# Sixty degrees of side chain: a nanobody meets a YbaB/EbfC protein

The surface this nanobody covers is a helix rich in alanine and glycine, together with a neighboring strand and the loops at its ends. It belongs to our target, a YbaB/EbfC family DNA-binding protein from Nocardia. All structures here, and all effects on binding, are computed rather than measured.

Target sequence: METMPMDDWERDQIRSANARLRSELDAIQADFDREMGQVGEVQRKLAAMRVHATSPNNLARVTVDSSGAVTEITIADDAFRRSTPRTLTEDLNAAIRGGAEAAAAAREQVLAPITAIVETMPDLGEIIPGAPNLRDLRVQLSERPGEPPQRSR

Starting nanobody: QVQLQESGGGLVQAGGSLRLSCAASGSTSSIYMMGWYRQAPGKEREFVAGIMNSGVLLYADSVKGRFTISRDNDTVYLQMNSLKPEDTAVYYCAAYDRRRRRLGLGYAYWGQGTQVTVSS

Modelled complex:
């Protein structure tokens, strides 16, 4: 296999250009890795989120995930001895509702940096009369289906 | 508004006990949950325990079996037993407000915090 010799100046110019390109690619890769790390951390927090709710009379415990879905129910060993089906059902329902509410609060904590950024944005309604309020728009987008409209005082 | 005042922190040896209190005042009618978070130096704030108006109790895995949360009217207590050096942190009371959530203002009011230090 034959190679053509290059003069030293040409070889140095090619080496310098390759070094600059590699430096730029390394910087791009570092930014991408950082951003993927941040996304990965949020995903890990949400996937690992488990809310453990103990019922008011300690008859049952439920575990819910970040969506509020029940993933496990544990009935206390002595629950049937010290309760009735009615009181156990009431206790379990309270734990399920409480777990779902706590999961919603915990999700808000994971997302707080994004929510805080939106809350610090200028309120266009204070600057331009009649302009939509960014906080009101966010509330409308966050409303659950079927909830009644909020009445102003 | 809601104001939260924590008390009961301090220095204790490993294996010891402390009882934290958090008194809520102001417009508390829409508070549905109160609880405790903690933050050690250089770490993110983490959930410790909570209690809902319904009586549902919530605990982090790291404190389950050692800490007990309870409530009397607008005051929430955290009984901390079998304390470990890893429990050293500033403990913050939080009160969760259903009205603030509906208005997109976040859920919680926060107290100033109380220091808990567990020596080995």
């Amino acid at each position: 296999m034959e190679t053509m010799p290059m003069d030293d100046w040409e070889r140095d110019q090619i080496r310098s250009a390759n070094a600059r390109l590699r430096s730029e690619l390394d910087a791009i890769q570092a930014d991408f890795d950082r951003e993927m790390g941040q996304v990965g951390e949020v995903q890990r927090k949400l996937a690992a989120m488990r809310v453990h709710a103990t019922s008011p009379n300690n008859l049952a415990r439920v575990t819910v995930d970040s969506s509020g879905a029940v993933t496990e129910i544990t009935i206390a060993d002595d629950a049937f001895r010290r309760s009735t089906p009615r009181t156990l059902t009431e206790d379990l329902n309270a734990a399920i509702r409480g777990g779902a509410e706590a999961a919603a609060a915990a999700r808000e904590q994971v997302l707080a940096p994004i929510t805080a950024i939106v809350e610090t944005m200028p309120d266009l309604g204070e600057i331009i009369p009649g302009a939509p309020n960014l906080r009101d728009l966010r509330v409308q987008l966050s409303e659950r289906p079927g909830e009644p409209p909020q009445r102003s005082r | 508004q809601v104001q939260l005042q924590e008390s009961g922190g301090g220095l204790v040896q490993a294996g010891g006990s402390l009882r934290l209190s958090c008194a809520a005042s102001g417009s508390t009618s829409s508070i549905y949950m109160m609880g405790w978070y903690r933050q050690a130096p250089g770490k993110e704030r983490e959930f410790v325990a909570g209690i809902m108006n319904s009586g549902v109790l919530l605990y982090a895995d790291s404190v389950k079996g050692r800490f007990t949360i309870s409530r009397d009217n607008d005051t929430v207590y955290l009984q901390m037993n079998s304390l470990k050096p890893e429990d050293t942190a500033v403990y913050y009371c939080a009160a969760y407000d259903r009205r603030r959530r509906r208005l997109g203002l976040g859920y919680a009011y926060w107290g100033q915090g109380t220091q808990v230090t567990v020596s080995s």

Residues are numbered sequentially along each chain, not by an antibody scheme. At the start, the binder's CDR2 loop lies against both strand and helix, CDR1 and CDR3 meet the helix, and framework residues add contacts around them.

## Trial 1: M52F

Once M52F is introduced, the binder is predicted to bind far more weakly. In CDR2, M52 rests against G98 and E101 of the target helix. With phenylalanine there, the complex has no reliable modelled arrangement. A rigid ring may be unable to follow the helix surface as flexible methionine can.

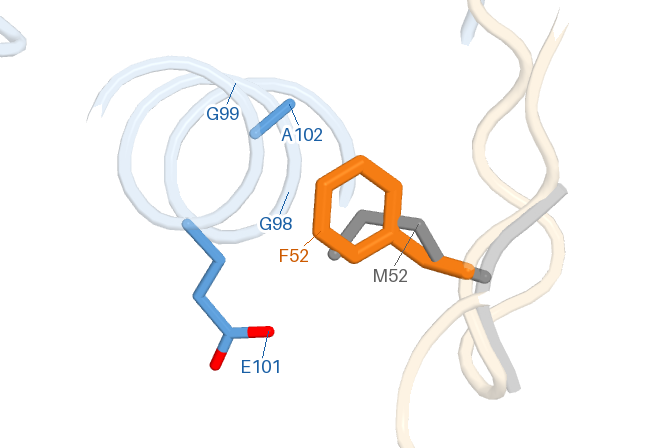
M52F laid onto the earlier pose, with the old side chain gray, the new one orange, and target G98, G99, E101 and A102 blue. Throughout, dashed lines are the polar contacts of just the one model drawn; only those that persist from model to model count as bonds in the text.

## Trial 2: V56T

The predicted affinity class for V56T is severely compromised. Binder V56, also in CDR2, nestles among target A53, P56, A94 and A95, and the variant cannot be placed with confidence. Threonine has nearly the shape of valine, so the likely cost is putting a hydroxyl in a nonpolar hollow.

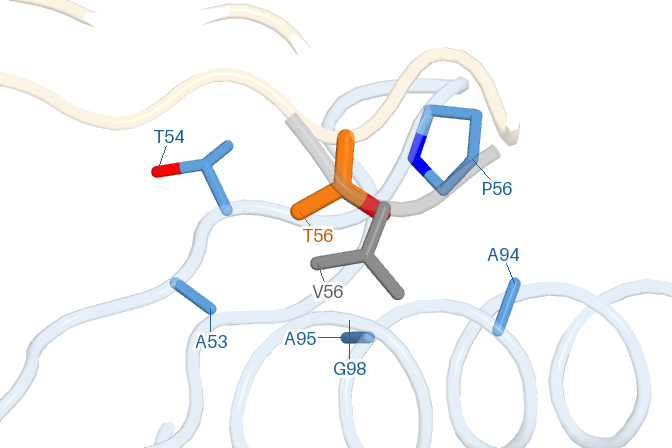
V56T with target A53, T54, P56, A94, A95 and G98.

## Trial 3: L58R

The L58R variant's engagement with the target is expected to fade sharply. Binder L58 reaches from CDR2 to target A53 on the strand and A102 on the helix. Arginine leaves the docking uncertain, plausibly because these alanines offer a long, charged side chain neither room nor a partner.

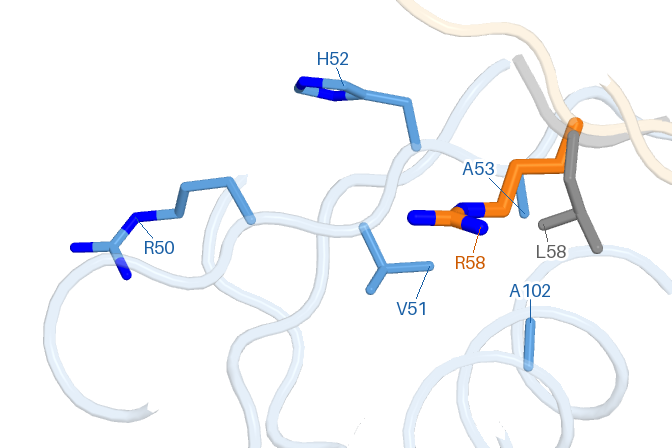
L58R with target R50, V51, H52, A53 and A102.

## Trial 4: M52L

Against the target, M52L makes for a worse predicted binder, though the drop is smaller than with phenylalanine. Methionine's contacts with target G98 and E101 again give way to an unsettled pose. Leucine is similarly sized and hydrophobic, which suggests that an unbranched shape matters here.

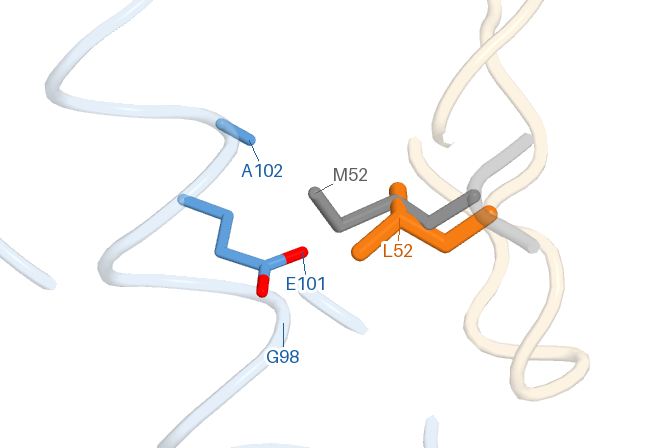
M52L with target G98, E101 and A102.

## Trial 5: R99T

Against the running best, R99T is predicted to leave binding about the same. Neither arginine nor threonine keeps a consistent hold on the target from this CDR3 position, which may be why the charge is dispensable. The pose shifts and binder V56 loses touch with target A94. The substitution is not kept.

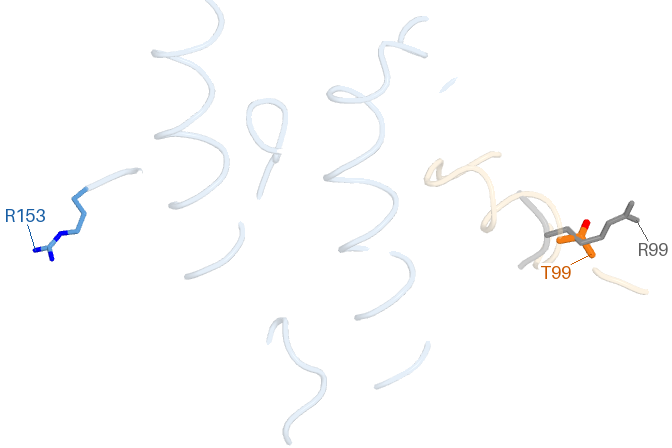
R99T with target R153.

## Trial 6: V56L

For V56L, the computed call is far worse. Valine's seat among target A53, P56, A94 and A95 has no dependable counterpart in the variant. Leucine keeps the nonpolar character but adds a carbon and branches farther out, probably more than this shallow hollow can take.

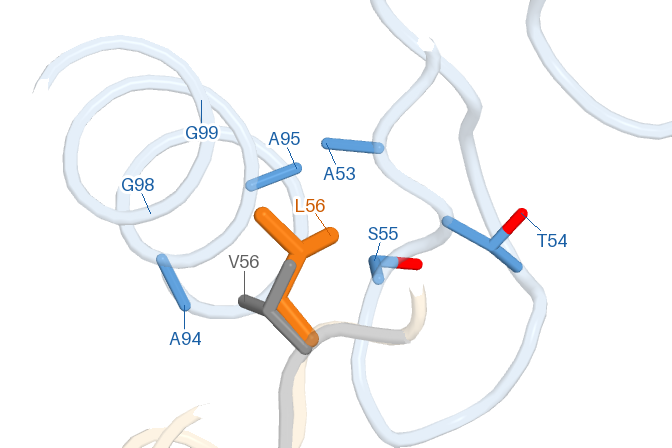
V56L laid onto the earlier pose, with target residues including A53, A94, A95 and G98.

## Trial 7: V56Y

Once V56Y is introduced, the modelled binder becomes much weaker. Tyrosine brings a large ring to the spot where valine fits between the target's strand and helix, and no trustworthy pose emerges. Together with threonine and leucine, it suggests a site selective for both size and polarity.

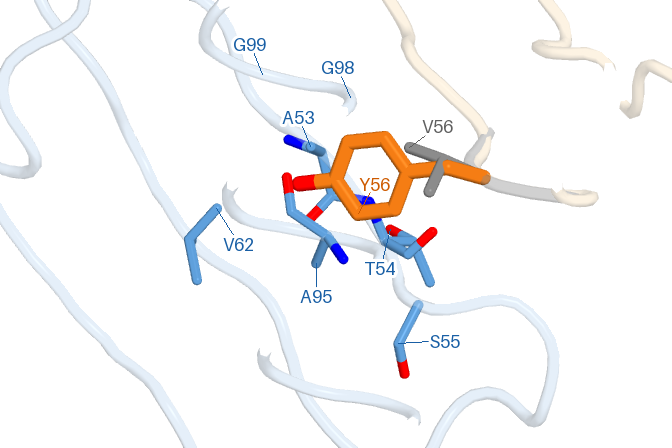
V56Y laid onto the earlier pose, with target residues including A53, V62, A95 and G99.

## Trial 8: G55L

Predicted affinity for G55L is heavily compromised. Binder G55, in CDR2, only grazes target T54 and P56, yet with leucine the binder finds no clear position. Glycine allows backbone angles that other residues resist, so it may be shaping the turn that presents binder V56.

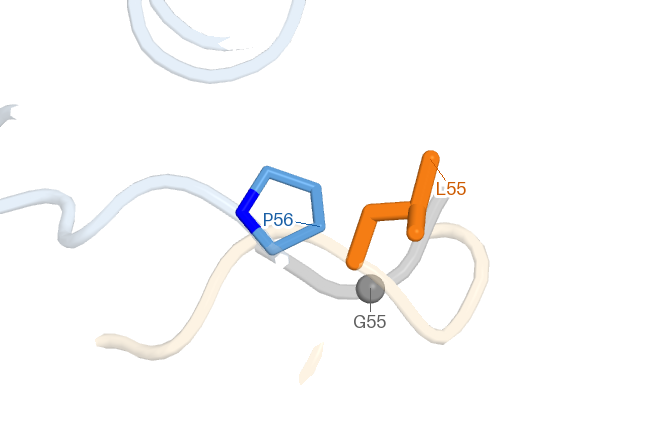
G55L laid onto the earlier pose, with target P56.

## Trial 9: G55Y

The G55Y variant's modelled engagement with the target falls steeply. Glycine's light touch on target T54 and P56 again gives way to uncertain docking. That an aliphatic and an aromatic side chain fare alike hints at a need for glycine's flexibility or its small size.

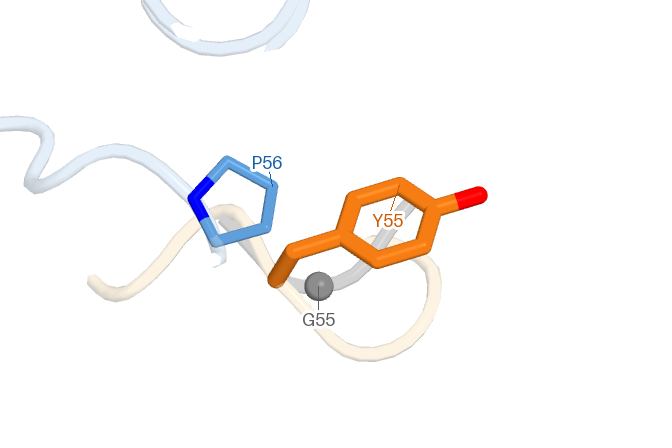
G55Y laid onto the earlier pose, with target P56.

## Trial 10: S54F

S54F is expected to make for a far worse binder. Binder S54 sits in the same CDR2 turn and just brushes target P56, while the phenylalanine variant has no convincing placement. The ring may crowd the edge of the interface. The starting design remains the running best.

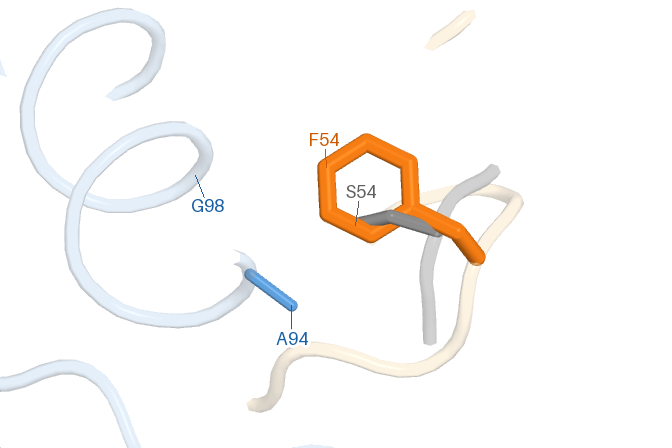
S54F with target A94 and G98.

## Trial 11: S54T

Against the running best, S54T is predicted to give a better binder. Threonine brushes target P56 just as serine does, so the contacts do not explain the gain. One possibility is that its branched side chain steadies the turn while staying small and polar. S54T is carried forward.

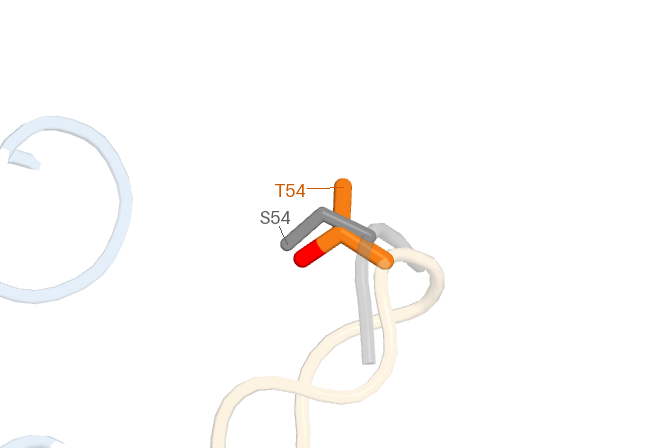
S54T, with no target residue close enough to draw.

## Trial 12: L58V

The computed call on L58V is far better. In the running best, binder L58 lies against target V51, A53 and A102, and valine keeps those partners. In the framework, binder F47 gains contact with target A106, and binder D61 with target R50.

The shorter side chain may let the nanobody settle closer, bringing its framework onto the target while keeping the nonpolar character that arginine lacks. L58V joins S54T in the running best.

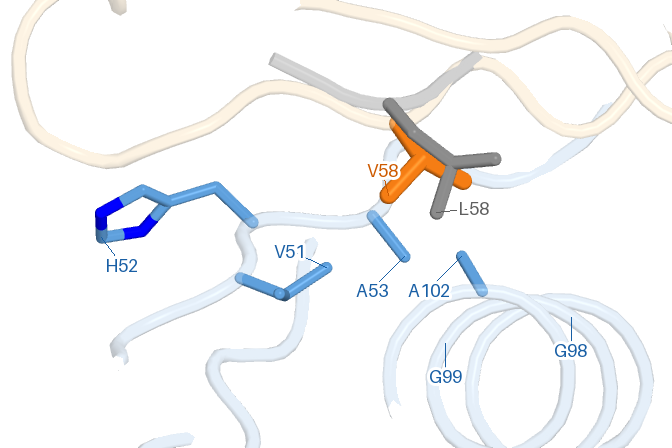
L58V with target V51, H52, A53, G98, G99 and A102.

## Trial 13: M52Y

With M52Y introduced, the binder is predicted to become far weaker. Methionine still lies on target G98 and E101 in the running best, and tyrosine leaves the pose unresolved. This echoes phenylalanine and leucine: the helix face seems to prefer a slender, flexible chain.

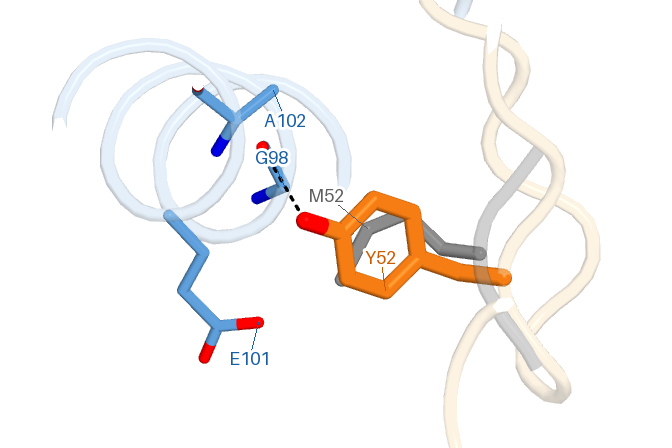
M52Y with target G98, E101 and A102.

## Trial 14: L57T

The expected affinity for L57T is badly compromised. This CDR2 position forms a backbone-to-backbone hydrogen bond with target T54, and the bond survives. The changes come elsewhere: binder F47 leaves target A106, and binder D61 loses both its packing and its backbone hydrogen bond with target R50.

In exchange, binder Y32 meets target E101, binder D61 leans on target H52, and binder E44 forms a salt bridge with target K45. Leucine may help set how the nanobody sits along the strand, and the added contacts apparently do not make up for disturbing that. L57 stays.

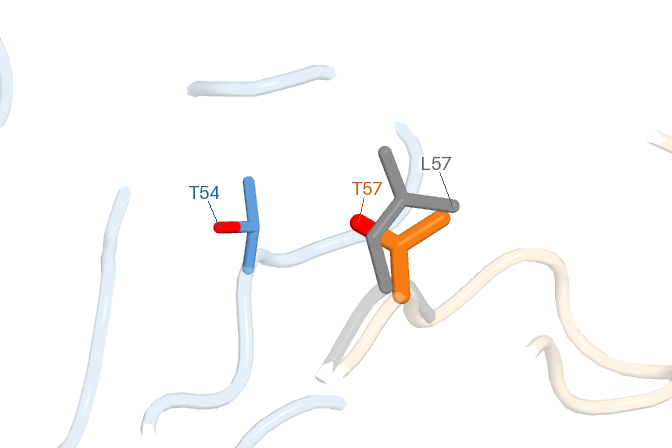
L57T with target T54.

## Trial 15: T54D

The T54D variant's engagement with the target is predicted to remain about steady. Binder T54 skims target P56, and aspartate skims both P56 and A94, while binder D61 stops packing against target R50. This peripheral position seems to accept small polar residues, even charged ones. The running best keeps threonine.

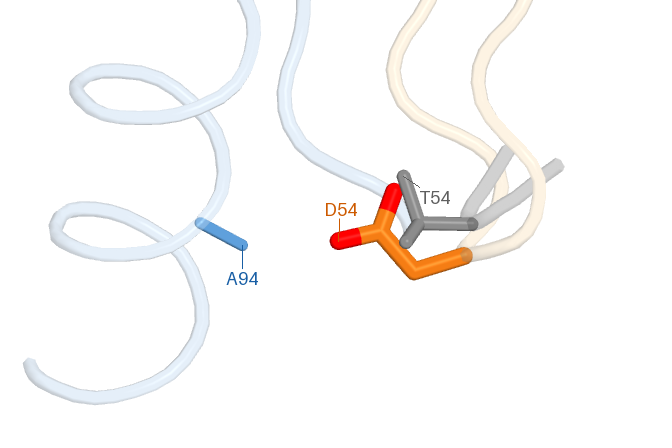
Binder substitution T54D with target A94.

## Trial 16: L103G

Against the target, L103G makes for a better predicted binder. Neither residue has a lasting target contact at this CDR3 position. Elsewhere, binder Y32 and M33 pick up target E101 as binder M52 lets go of it, and binder E44 gains the salt bridge with target K45.

The effect looks indirect, perhaps from a more flexible CDR3 letting the binder adjust its seat. The Y32 and E44 contacts also appear with L57T, so they do not guarantee a gain. L103G is carried forward.

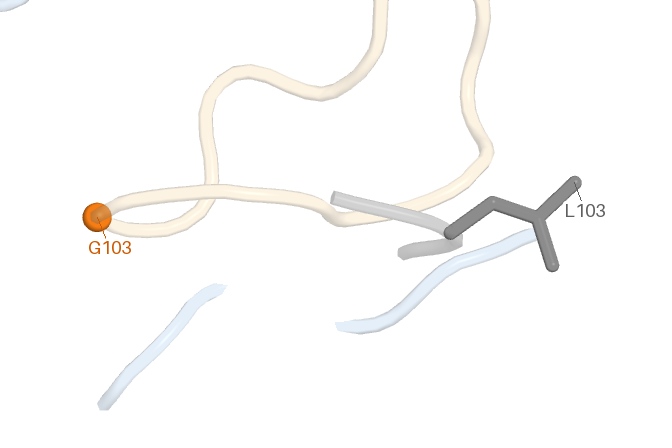
L103G, with the old binder laid onto the new pose and no target residue close enough to draw.

## The final design

The overall best is S54T/L58V/L103G, predicted to bind far better than the start, with a confidently modelled interface.

Final sequence: QVQLQESGGGLVQAGGSLRLSCAASGSTSSIYMMGWYRQAPGKEREFVAGIMNTGVLVYADSVKGRFTISRDNDTVYLQMNSLKPEDTAVYYCAAYDRRRRRGGLGYAYWGQGTQVTVSS

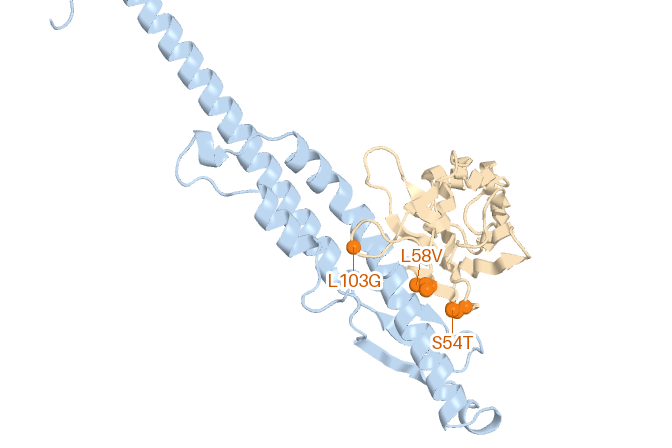
The final complex, with the target pale blue, the binder pale orange, and side chains that differ from the start as orange spheres.

## What this target wants

The predictions favor a binder that pairs with the target's strand and lays modest nonpolar side chains against its helix. In the final design, binder L57, Y59 and D61 make backbone hydrogen bonds with target T54, H52 and R50, respectively. Binder Y32, M33, F47, Y96, L105 and W110 help cover the helix, though no trial tests them.

Within the binder's CDR2, the favored residues are flexible methionine at 52, over target G98 and A102, and compact valines at 56 and 58, between strand and helix. Glycine at 55, leucine at 57 and a small polar residue at 54, threonine or aspartate, appear to support them. Away from direct contact, glycine is preferred to leucine at binder position 103.

The predictions argue against aromatic rings at binder positions 52, 54, 55 and 56, leucine at 52, 55 or 56, threonine at 56 or 57, and arginine at 58. On this alanine-rich surface, they reward close fit over added bulk.